Side-chain choices in a minibinder against a bacterial monooxygenase

The target, an antibiotic biosynthesis monooxygenase from Bacteroidota, is represented by this sequence: MEKEVIVKWTIKETETAEILKLLPALAEATKKEPGNVYYAIYQSETNPHELILHERYTDAQAQEDHKNSAHYQAIVAGKIIPHLEAREVYVVKQLF

The 93-residue minibinder starts as: EYYSEAFYEIIADYAEQLMPFVRRILRRRLSRRARRRLRAFIRAYRDFSAALSSGEIDFESEEDRRRIDELYLNLLRAYQENWPLFRKYGLNQ

Predicted complex (target, then binder):
């Protein structure tokens, strides 16, 4: 069963510029994962420090593989999460 | 397509931070196959890090970019092959 998540990152204002530089490579590496179906990062047009991630994986194992990946651990866990004011994760199912 | 130098450096720094943890696992009682996989990860890290820090990679050169990306992919494969062992011994706990 596919796994789909929506994530909101609220970044500390002084850290946003440096974090944005990491995102192209993070997205590219994630999209090369065999189990990644979809991966997009959006920035709020009214608050540049708020990002939305939309992610879809082929199954629960594929999502776990993403979280275990070198790029997730090095970039998301290591460089991004410590500089967030808030991180909200919504596990979702597409209805339409 | 190839990644930026900064990306490869971030991955190398992460792998370097793992080395004390990896060397502690090596001191445990491991099967021959598990020990071989763990040593392969150390070798992949060393090869990637040495190439990256050599000053000889021209990121404008297709050949050099391909070479560093192959080393990165070798490191990535070795990392993934060892993930069950890393989790067993508490990585990210």
């Amino acid at each position: 069963m596919e796994k789909e998540v929506i994530v909101k990152w609220t970044i500390k204002e002084t850290e946003t510029a440096e974090i944005l530089k990491l995102l192209p490579a993070l997205a590219e590496a994630t999209k090369k994962e065999p189990g990644n179906v979809y991966y997009a990062i959006y920035q709020s047009e009214t608050n540049p420090h708020e990002l939305i991630l939309h992610e879809r994986y082929t199954d629960a194992q594929a999502q776990e593989d993403h979280k275990n990946s070198a790029h997730y651990q090095a970039i998301v866990a290591g460089k991004i999460i410590p500089h967030l004011e808030a991180r909200e994760v919504y596990v979702v199912k597409q209805l339409f | 397509e190839y990644y930026s130098e900064a990306f490869y450096e971030i991955i190398a720094d992460y792998a370097e931070q793992l080395m004390p943890f990896v060397r502690r696992i090596l001191r445990r009682r491991l099967s021959r196959r598990a020990r071989r996989r763990l040593r392969a990860f150390i070798r992949a890290y060393r090869d990637f890090s040495a190439a990256l820090s050599s000053g000889e990679i021209d990121f404008e050169s297709e050949e050099d970019r391909r070479r560093i990306d192959e080393l990165y992919l070798n490191l990535l494969r070795a990392y993934q092959e060892n993930w069950p062992l890393f989790r067993k011994y508490g990585l990210n706990q």

The site joins two largely helical stretches of the target, Leu22 to Lys32 and Asn68 to Gly78. Alanines and Ile75 provide nonpolar surface, alongside the polar Glu28, Lys32, Asn68 and Gln73. The binder faces them with its first and third helices and its terminal loops. All structures and effects on binding described here are computed, not measured. Each candidate is made from, and compared with, the parent, meaning the best design so far.

Adding p.Tyr14Leu and p.Asn92Leu to the binder is predicted to make binding much weaker. In the parent, Tyr14 of the first helix lies against target Gln73 and Ala74, while Asn92 of the C-terminal loop hydrogen-bonds to that glutamine. Leucine offers neither a ring nor a polar side chain. The candidate cannot be placed reliably on the target, and the effects of the two mutations cannot be separated.

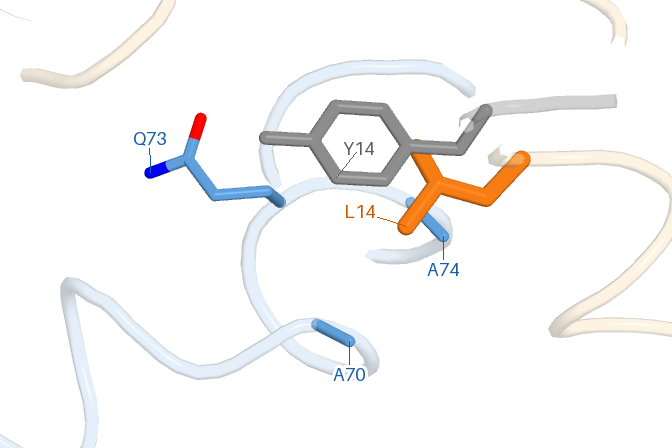
The p.Tyr14Leu mutation, with the old side chain in gray, the new in orange, and target Ala70, Gln73 and Ala74 in blue. Only one of the repeated predictions is pictured each time, with dashes for its possible hydrogen bonds; some don't hold up in repeat predictions, and the text doesn't count them.

What p.Leu76Phe does to predicted binding is reduce it. Binder Leu76, in the third helix, only grazes target Ala70, and phenylalanine grazes target His71 instead. The extra bulk gains no substantial packing, although such marginal contacts do not explain the loss.

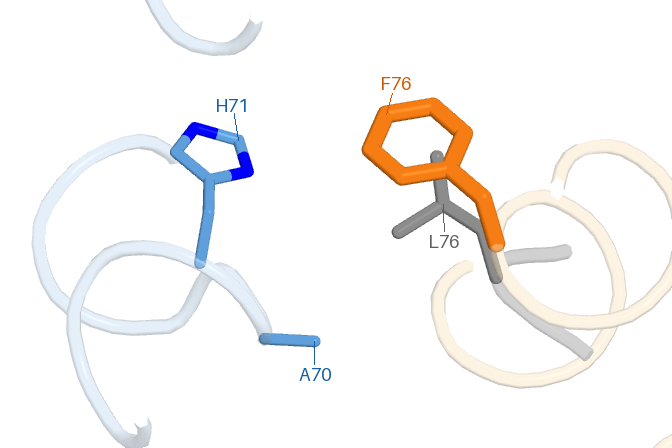
The p.Leu76Phe mutation with target Ala70 and His71.

Pairing p.Ile10Val with p.Tyr14Leu seems to hurt modelled binding severely. Binder Ile10 and Tyr14, a helical turn apart, both rest on target Ala74, and with smaller side chains no dependable complex emerges. The recurrence of Leu14 in a large loss casts suspicion on it, but valine may contribute too.

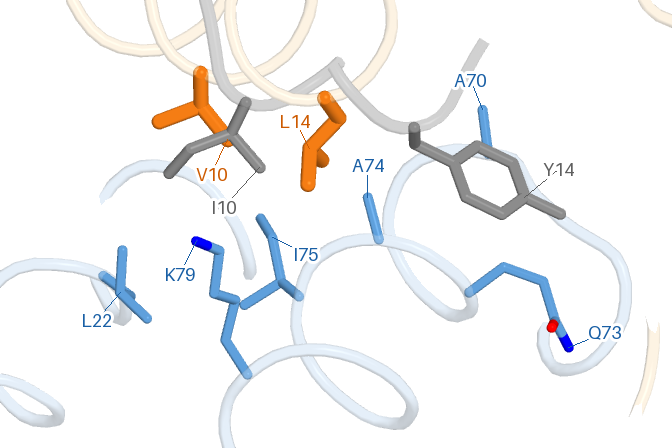
The p.Ile10Val and p.Tyr14Leu mutations with target Leu22, Ala70, Gln73, Ala74, Ile75 and Lys79.

It would seem that p.Trp83Arg leaves predicted affinity far lower. Trp83, in the binder's third helix, both packs against target Asn68 and hydrogen-bonds to it. Arginine can also donate hydrogen bonds, but its flexible, charged side chain is probably a poor substitute for the broad, rigid indole. Its contacts cannot be read, because the candidate's placement is uncertain.

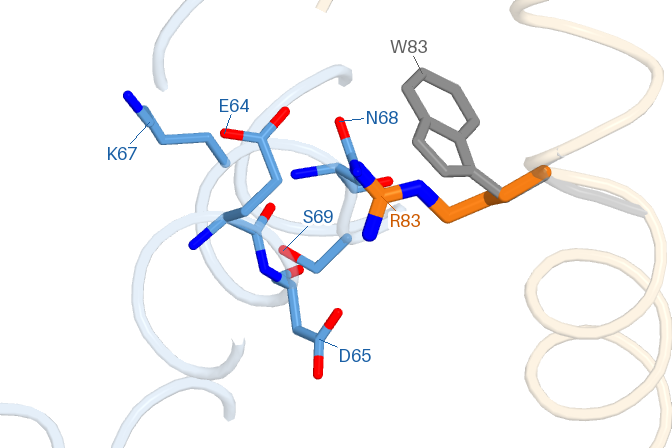
The p.Trp83Arg variant laid onto the parent's pose, with target Glu64, Asp65, Lys67, Asn68 and Ser69.

Introducing p.Phe7Leu is expected to make binding tighter. Phe7, in the binder's first helix, contacts target Ala25 and Ile75, whereas leucine sits on Ala25 and Ala29. Its neighbours adjust: binder Ile10 moves from target Ala74 to Ile75, binder Tyr3 leaves target Glu28 and Ala29, and binder Ser4 gains hydrogen bonds to Glu28. The smaller hydrophobic residue may let this end of the helix settle more favorably. This candidate becomes the parent.

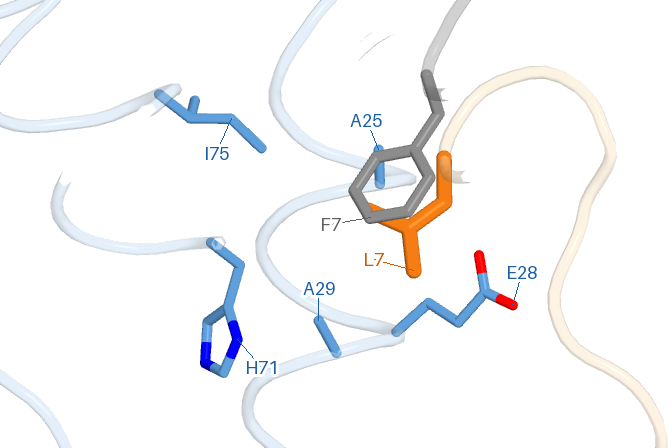
The p.Phe7Leu mutation with target Ala25, Glu28, Ala29, His71 and Ile75.

Relative to the new parent, combining p.Ile10Phe and p.Leu76Phe reduces computed binding sharply. Binder Ile10 now rests on target Ile75, while binder Leu76 still skims target Ala70. The candidate has no trustworthy bound arrangement. A ring at position 10 may crowd the interface, but Phe76 is already unfavorable in the starting design and may share the blame.

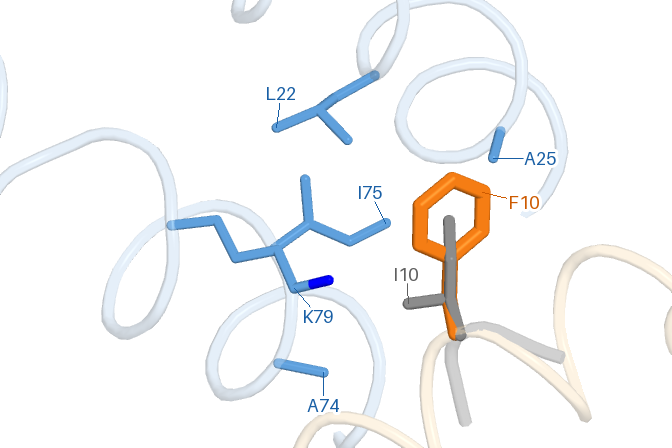
The p.Ile10Phe mutation with target Leu22, Ala25, Ala74, Ile75 and Lys79.

The p.Ser4Thr mutation seems to hurt predicted binding. Ser4, in the binder's N-terminal loop, hydrogen-bonds to target Glu28 through both backbone and side chain, whereas threonine hardly meets it. Since the hydroxyl group is retained, the added methyl group probably disturbs the geometry these bonds require.

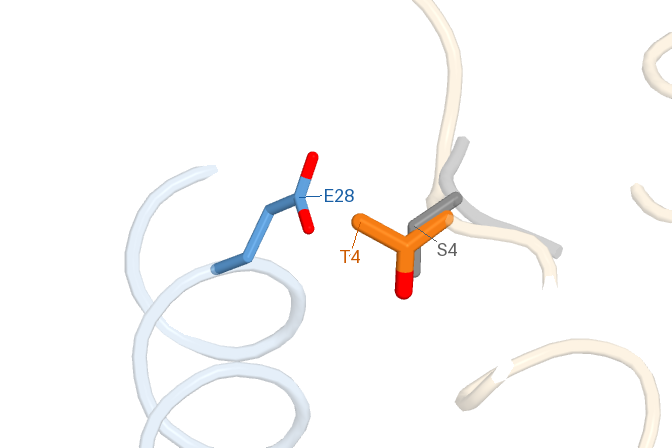
The p.Ser4Thr mutation with target Glu28.

It appears that p.Tyr14Val leaves modelled affinity much lower. The binder loses the ring that covers target Gln73 and Ala74, and no convincing complex forms. Here position 14 is isolated as the cause. Valine is likely too short to span this patch, and its β-branched shape is also less suited to a helix.

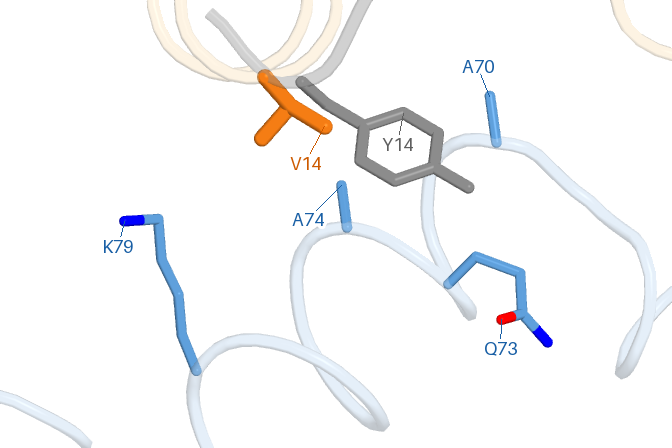
The p.Tyr14Val mutation with target Ala70, Gln73, Ala74 and Lys79.

Adding p.Tyr14Phe and p.Arg87His is predicted to tighten binding. Binder Phe14 keeps the packing on target Gln73 and Ala74 and extends it to Ala70. In the third helix, His87 gives up arginine's salt bridge to target Glu64, and elsewhere binder Ile11 loses contact with target His71. A ring without a hydroxyl may suit the alanine-rich surface better, but neither mutation can be credited alone. Both pass into the new parent.

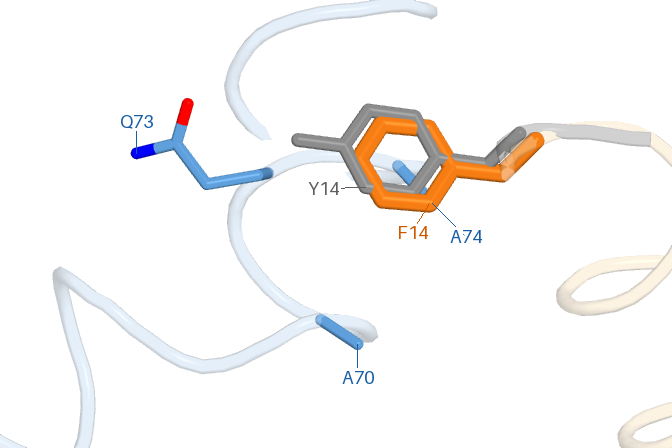
The p.Tyr14Phe mutation with target Ala70, Gln73 and Ala74.

What p.Ile11Val and p.Phe14Tyr together do to computed binding is reduce it. Shortening Ile11, in the binder's first helix, turns its packing on target Ala70 into a glancing touch. Tyr14 also loses that alanine while keeping target Gln73 and Ala74. Poorer coverage of Ala70, through either mutation or both, is a plausible cause.

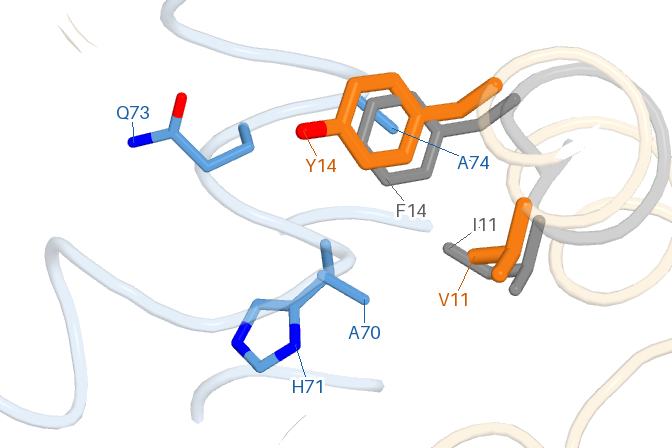
The p.Ile11Val and p.Phe14Tyr mutations with target Ala70, His71, Gln73 and Ala74.

The p.Leu91Ser mutation seems to impair modelled binding. Leu91, in the binder's C-terminal loop, only brushes target Gln73, and serine makes no lasting contact. Binder Tyr79 also loses its hydrogen bond to the backbone of target Asn68, which suggests that the leucine helps position other interface residues.

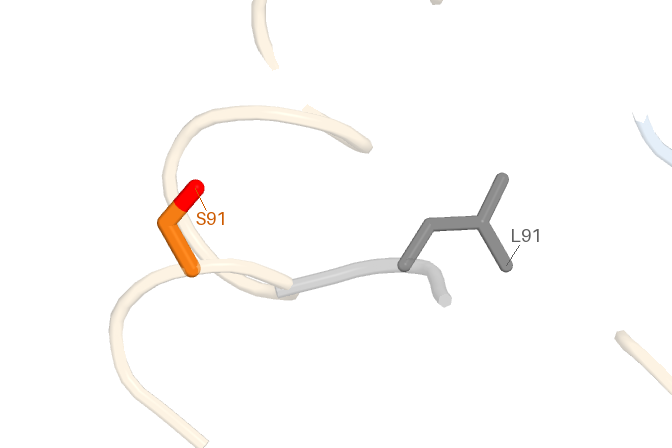
The p.Leu91Ser mutation, with the parent laid onto the candidate's pose and no target residue near enough to draw.

It would seem that p.Tyr79Phe leaves predicted affinity higher. Removing this third-helix hydroxyl ends the hydrogen bond to the backbone of target Asn68, but the ring stays on target Ser69 and Ala70 and now reaches Gln73. Binder Glu1 gains a backbone hydrogen bond to target Lys32, and binder Asn92 bonds to the backbone of Gln73, although binder Phe14 slips off Ala70. The gains apparently outweigh the losses, and this candidate becomes the parent.

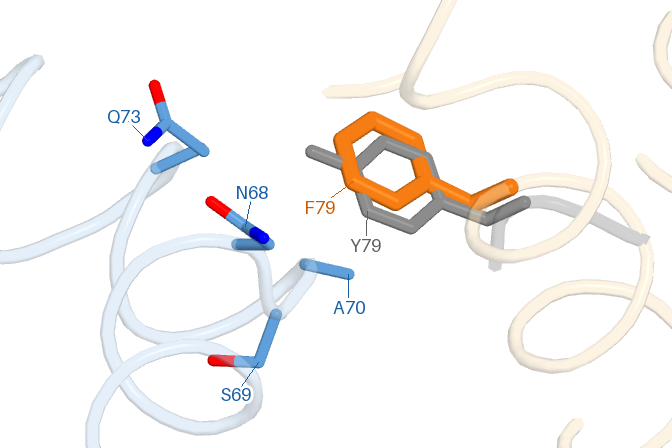
The p.Tyr79Phe mutation with target Asn68, Ser69, Ala70 and Gln73.

Adding p.Ala6Glu is expected to make binding little different. Ala6, in the binder's first helix, has no persistent partner, and glutamate just reaches target Lys21 and Ala25. No salt bridge appears, so an opposite charge nearby need not bring a benefit. The parent keeps alanine.

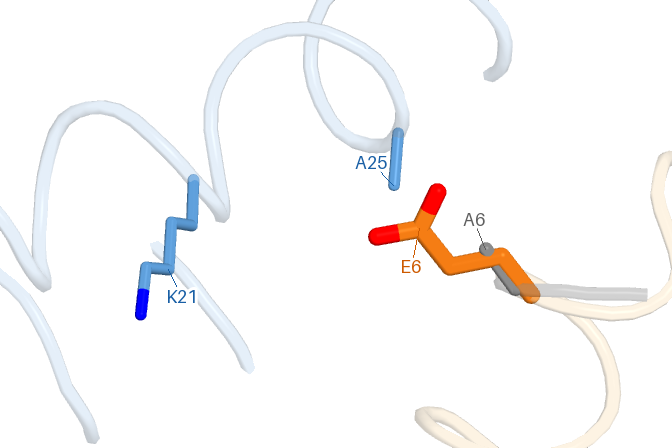
The p.Ala6Glu mutation with target Lys21 and Ala25.

What p.Glu56Leu does to predicted binding is essentially nothing. This binder loop position makes no sustained contact with either side chain, which probably explains why exchanging a charge for a hydrocarbon matters so little. The mutation is not kept.

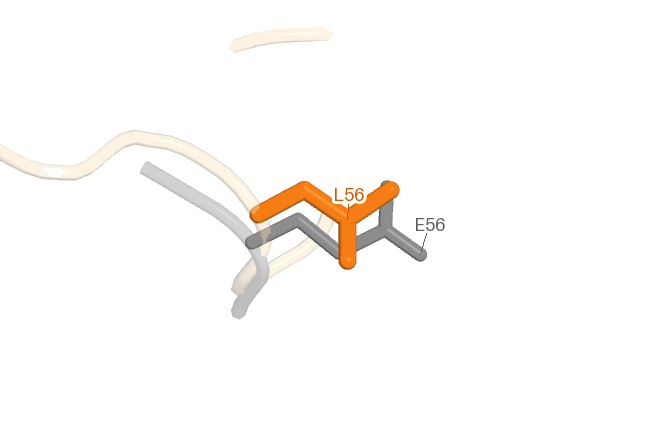
The p.Glu56Leu mutation, with no target residue within drawing range.

The p.Tyr3Leu mutation seems to hurt computed binding. Tyr3, in the binder's N-terminal loop, lies against target Lys32, and leucine keeps that contact while adding target Glu28. The contacts thus do not explain the loss, though a flat ring may fit the lysine's long side chain better.

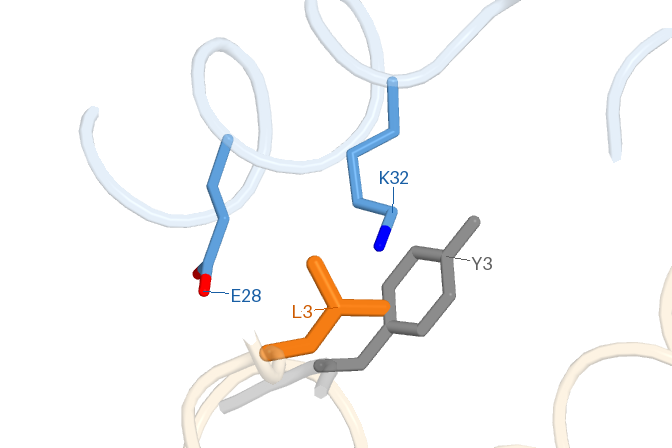
The p.Tyr3Leu mutation with target Glu28 and Lys32.

Together, p.Pro84Lys and p.His87Arg appear to leave modelled affinity lower. Neither third-helix position holds a target contact before or after, so restoring arginine does not restore its salt bridge. Binder Asn92, however, loses its hydrogen bond to the backbone of target Gln73 and its packing on target Ala77. The pair may act indirectly, by shifting the loop that follows the helix.

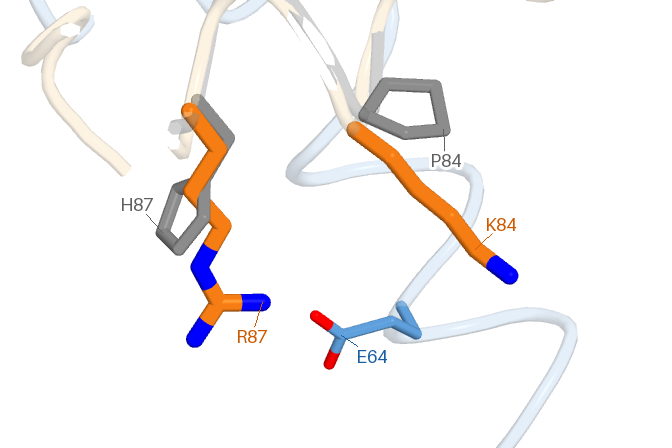
The p.Pro84Lys and p.His87Arg mutations with target Glu64.

Introducing p.Phe14Met is predicted to make binding weaker. Binder Met14 still contacts target Ala74 but no longer covers target Gln73. Taken with the leucine and valine candidates, this suggests that hydrophobicity is not enough at position 14 and that a broad aromatic face matters.

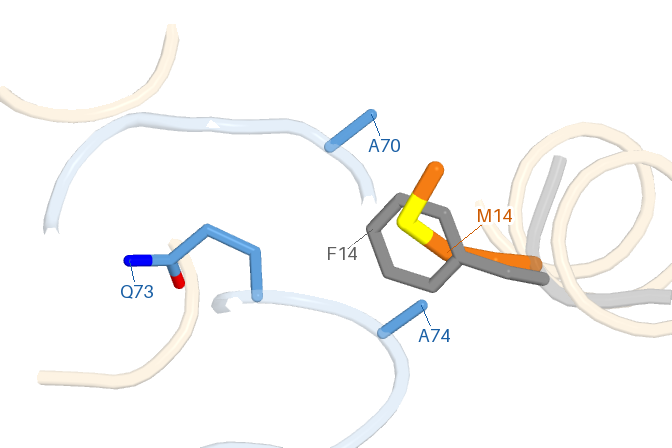
The p.Phe14Met mutation with target Ala70, Gln73 and Ala74.

Relative to the parent, p.Asn92Val reduces computed binding. Binder Asn92 hydrogen-bonds to the backbone and side chain of target Gln73 and rests on target Ala77, whereas valine only skims these residues. The missing amide is the likely cause, and leucine, tried here earlier, lacks it too.

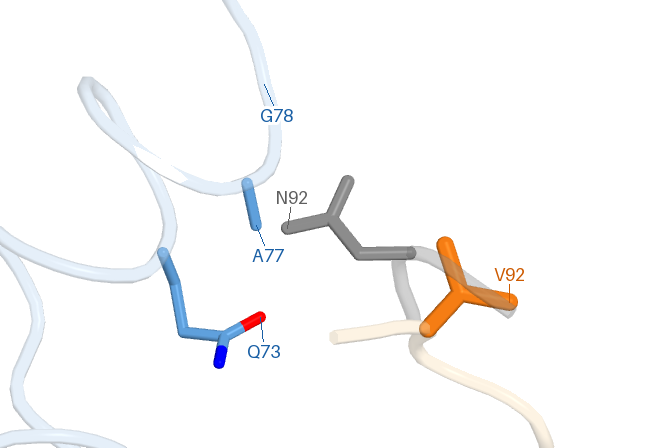
The p.Asn92Val mutation with target Gln73, Ala77 and Gly78.

The p.Trp83Ser mutation seems to hurt predicted binding. In this parent, Trp83 hydrogen-bonds to target Asn68 and packs against both it and Gln73. Serine scarcely reaches Asn68, and binder Asn92 loses its hold on target Ala77 and the Gln73 backbone. As with arginine, a hydrogen-bonding group apparently cannot replace the whole indole.

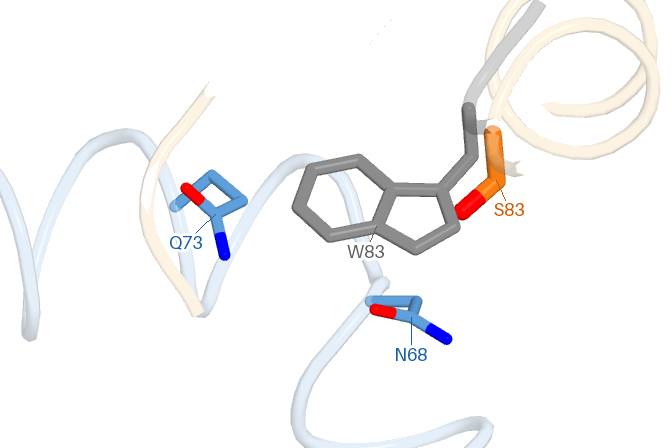
The p.Trp83Ser mutation with target Asn68 and Gln73.

The best design overall carries p.Phe7Leu, p.Tyr14Phe, p.Tyr79Phe and p.Arg87His. Its interface is modelled with confidence, and it is predicted to bind far better than the starting design.

Its sequence is: EYYSEALYEIIADFAEQLMPFVRRILRRRLSRRARRRLRAFIRAYRDFSAALSSGEIDFESEEDRRRIDELYLNLLRAFQENWPLFHKYGLNQ

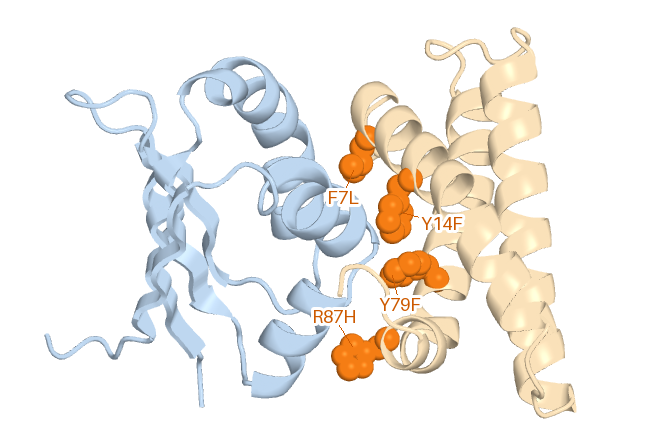
The whole final complex, with the target in pale blue, the binder in pale orange, and side chains that differ from the start as orange spheres.

The predictions favor a binder that covers this target's small nonpolar side chains with well-fitted hydrophobic ones. On the first helix, that means Leu7 against target Ala25 and Ala29, Ile10 against target Ile75, Ile11 against target Ala70 and His71, and an aromatic ring at position 14 over target Gln73 and Ala74. On the third, it means phenylalanine in preference to tyrosine at position 79, over target Ser69, Ala70 and Gln73, and Trp83 against target Asn68. The binder's loops complete the interface, with Tyr3 on target Lys32, Ser4 hydrogen-bonded to target Glu28, and Asn92 hydrogen-bonded to target Gln73.

The same predictions argue against replacing the rings at binder positions 3, 14 and 83 with nonaromatic side chains, or placing phenylalanine at 7 or 76. They also disfavor threonine at 4, serine at 91, a nonpolar residue at 92, and Lys84 combined with Arg87. The changes of charge at binder positions 6 and 56 bring no evident gain.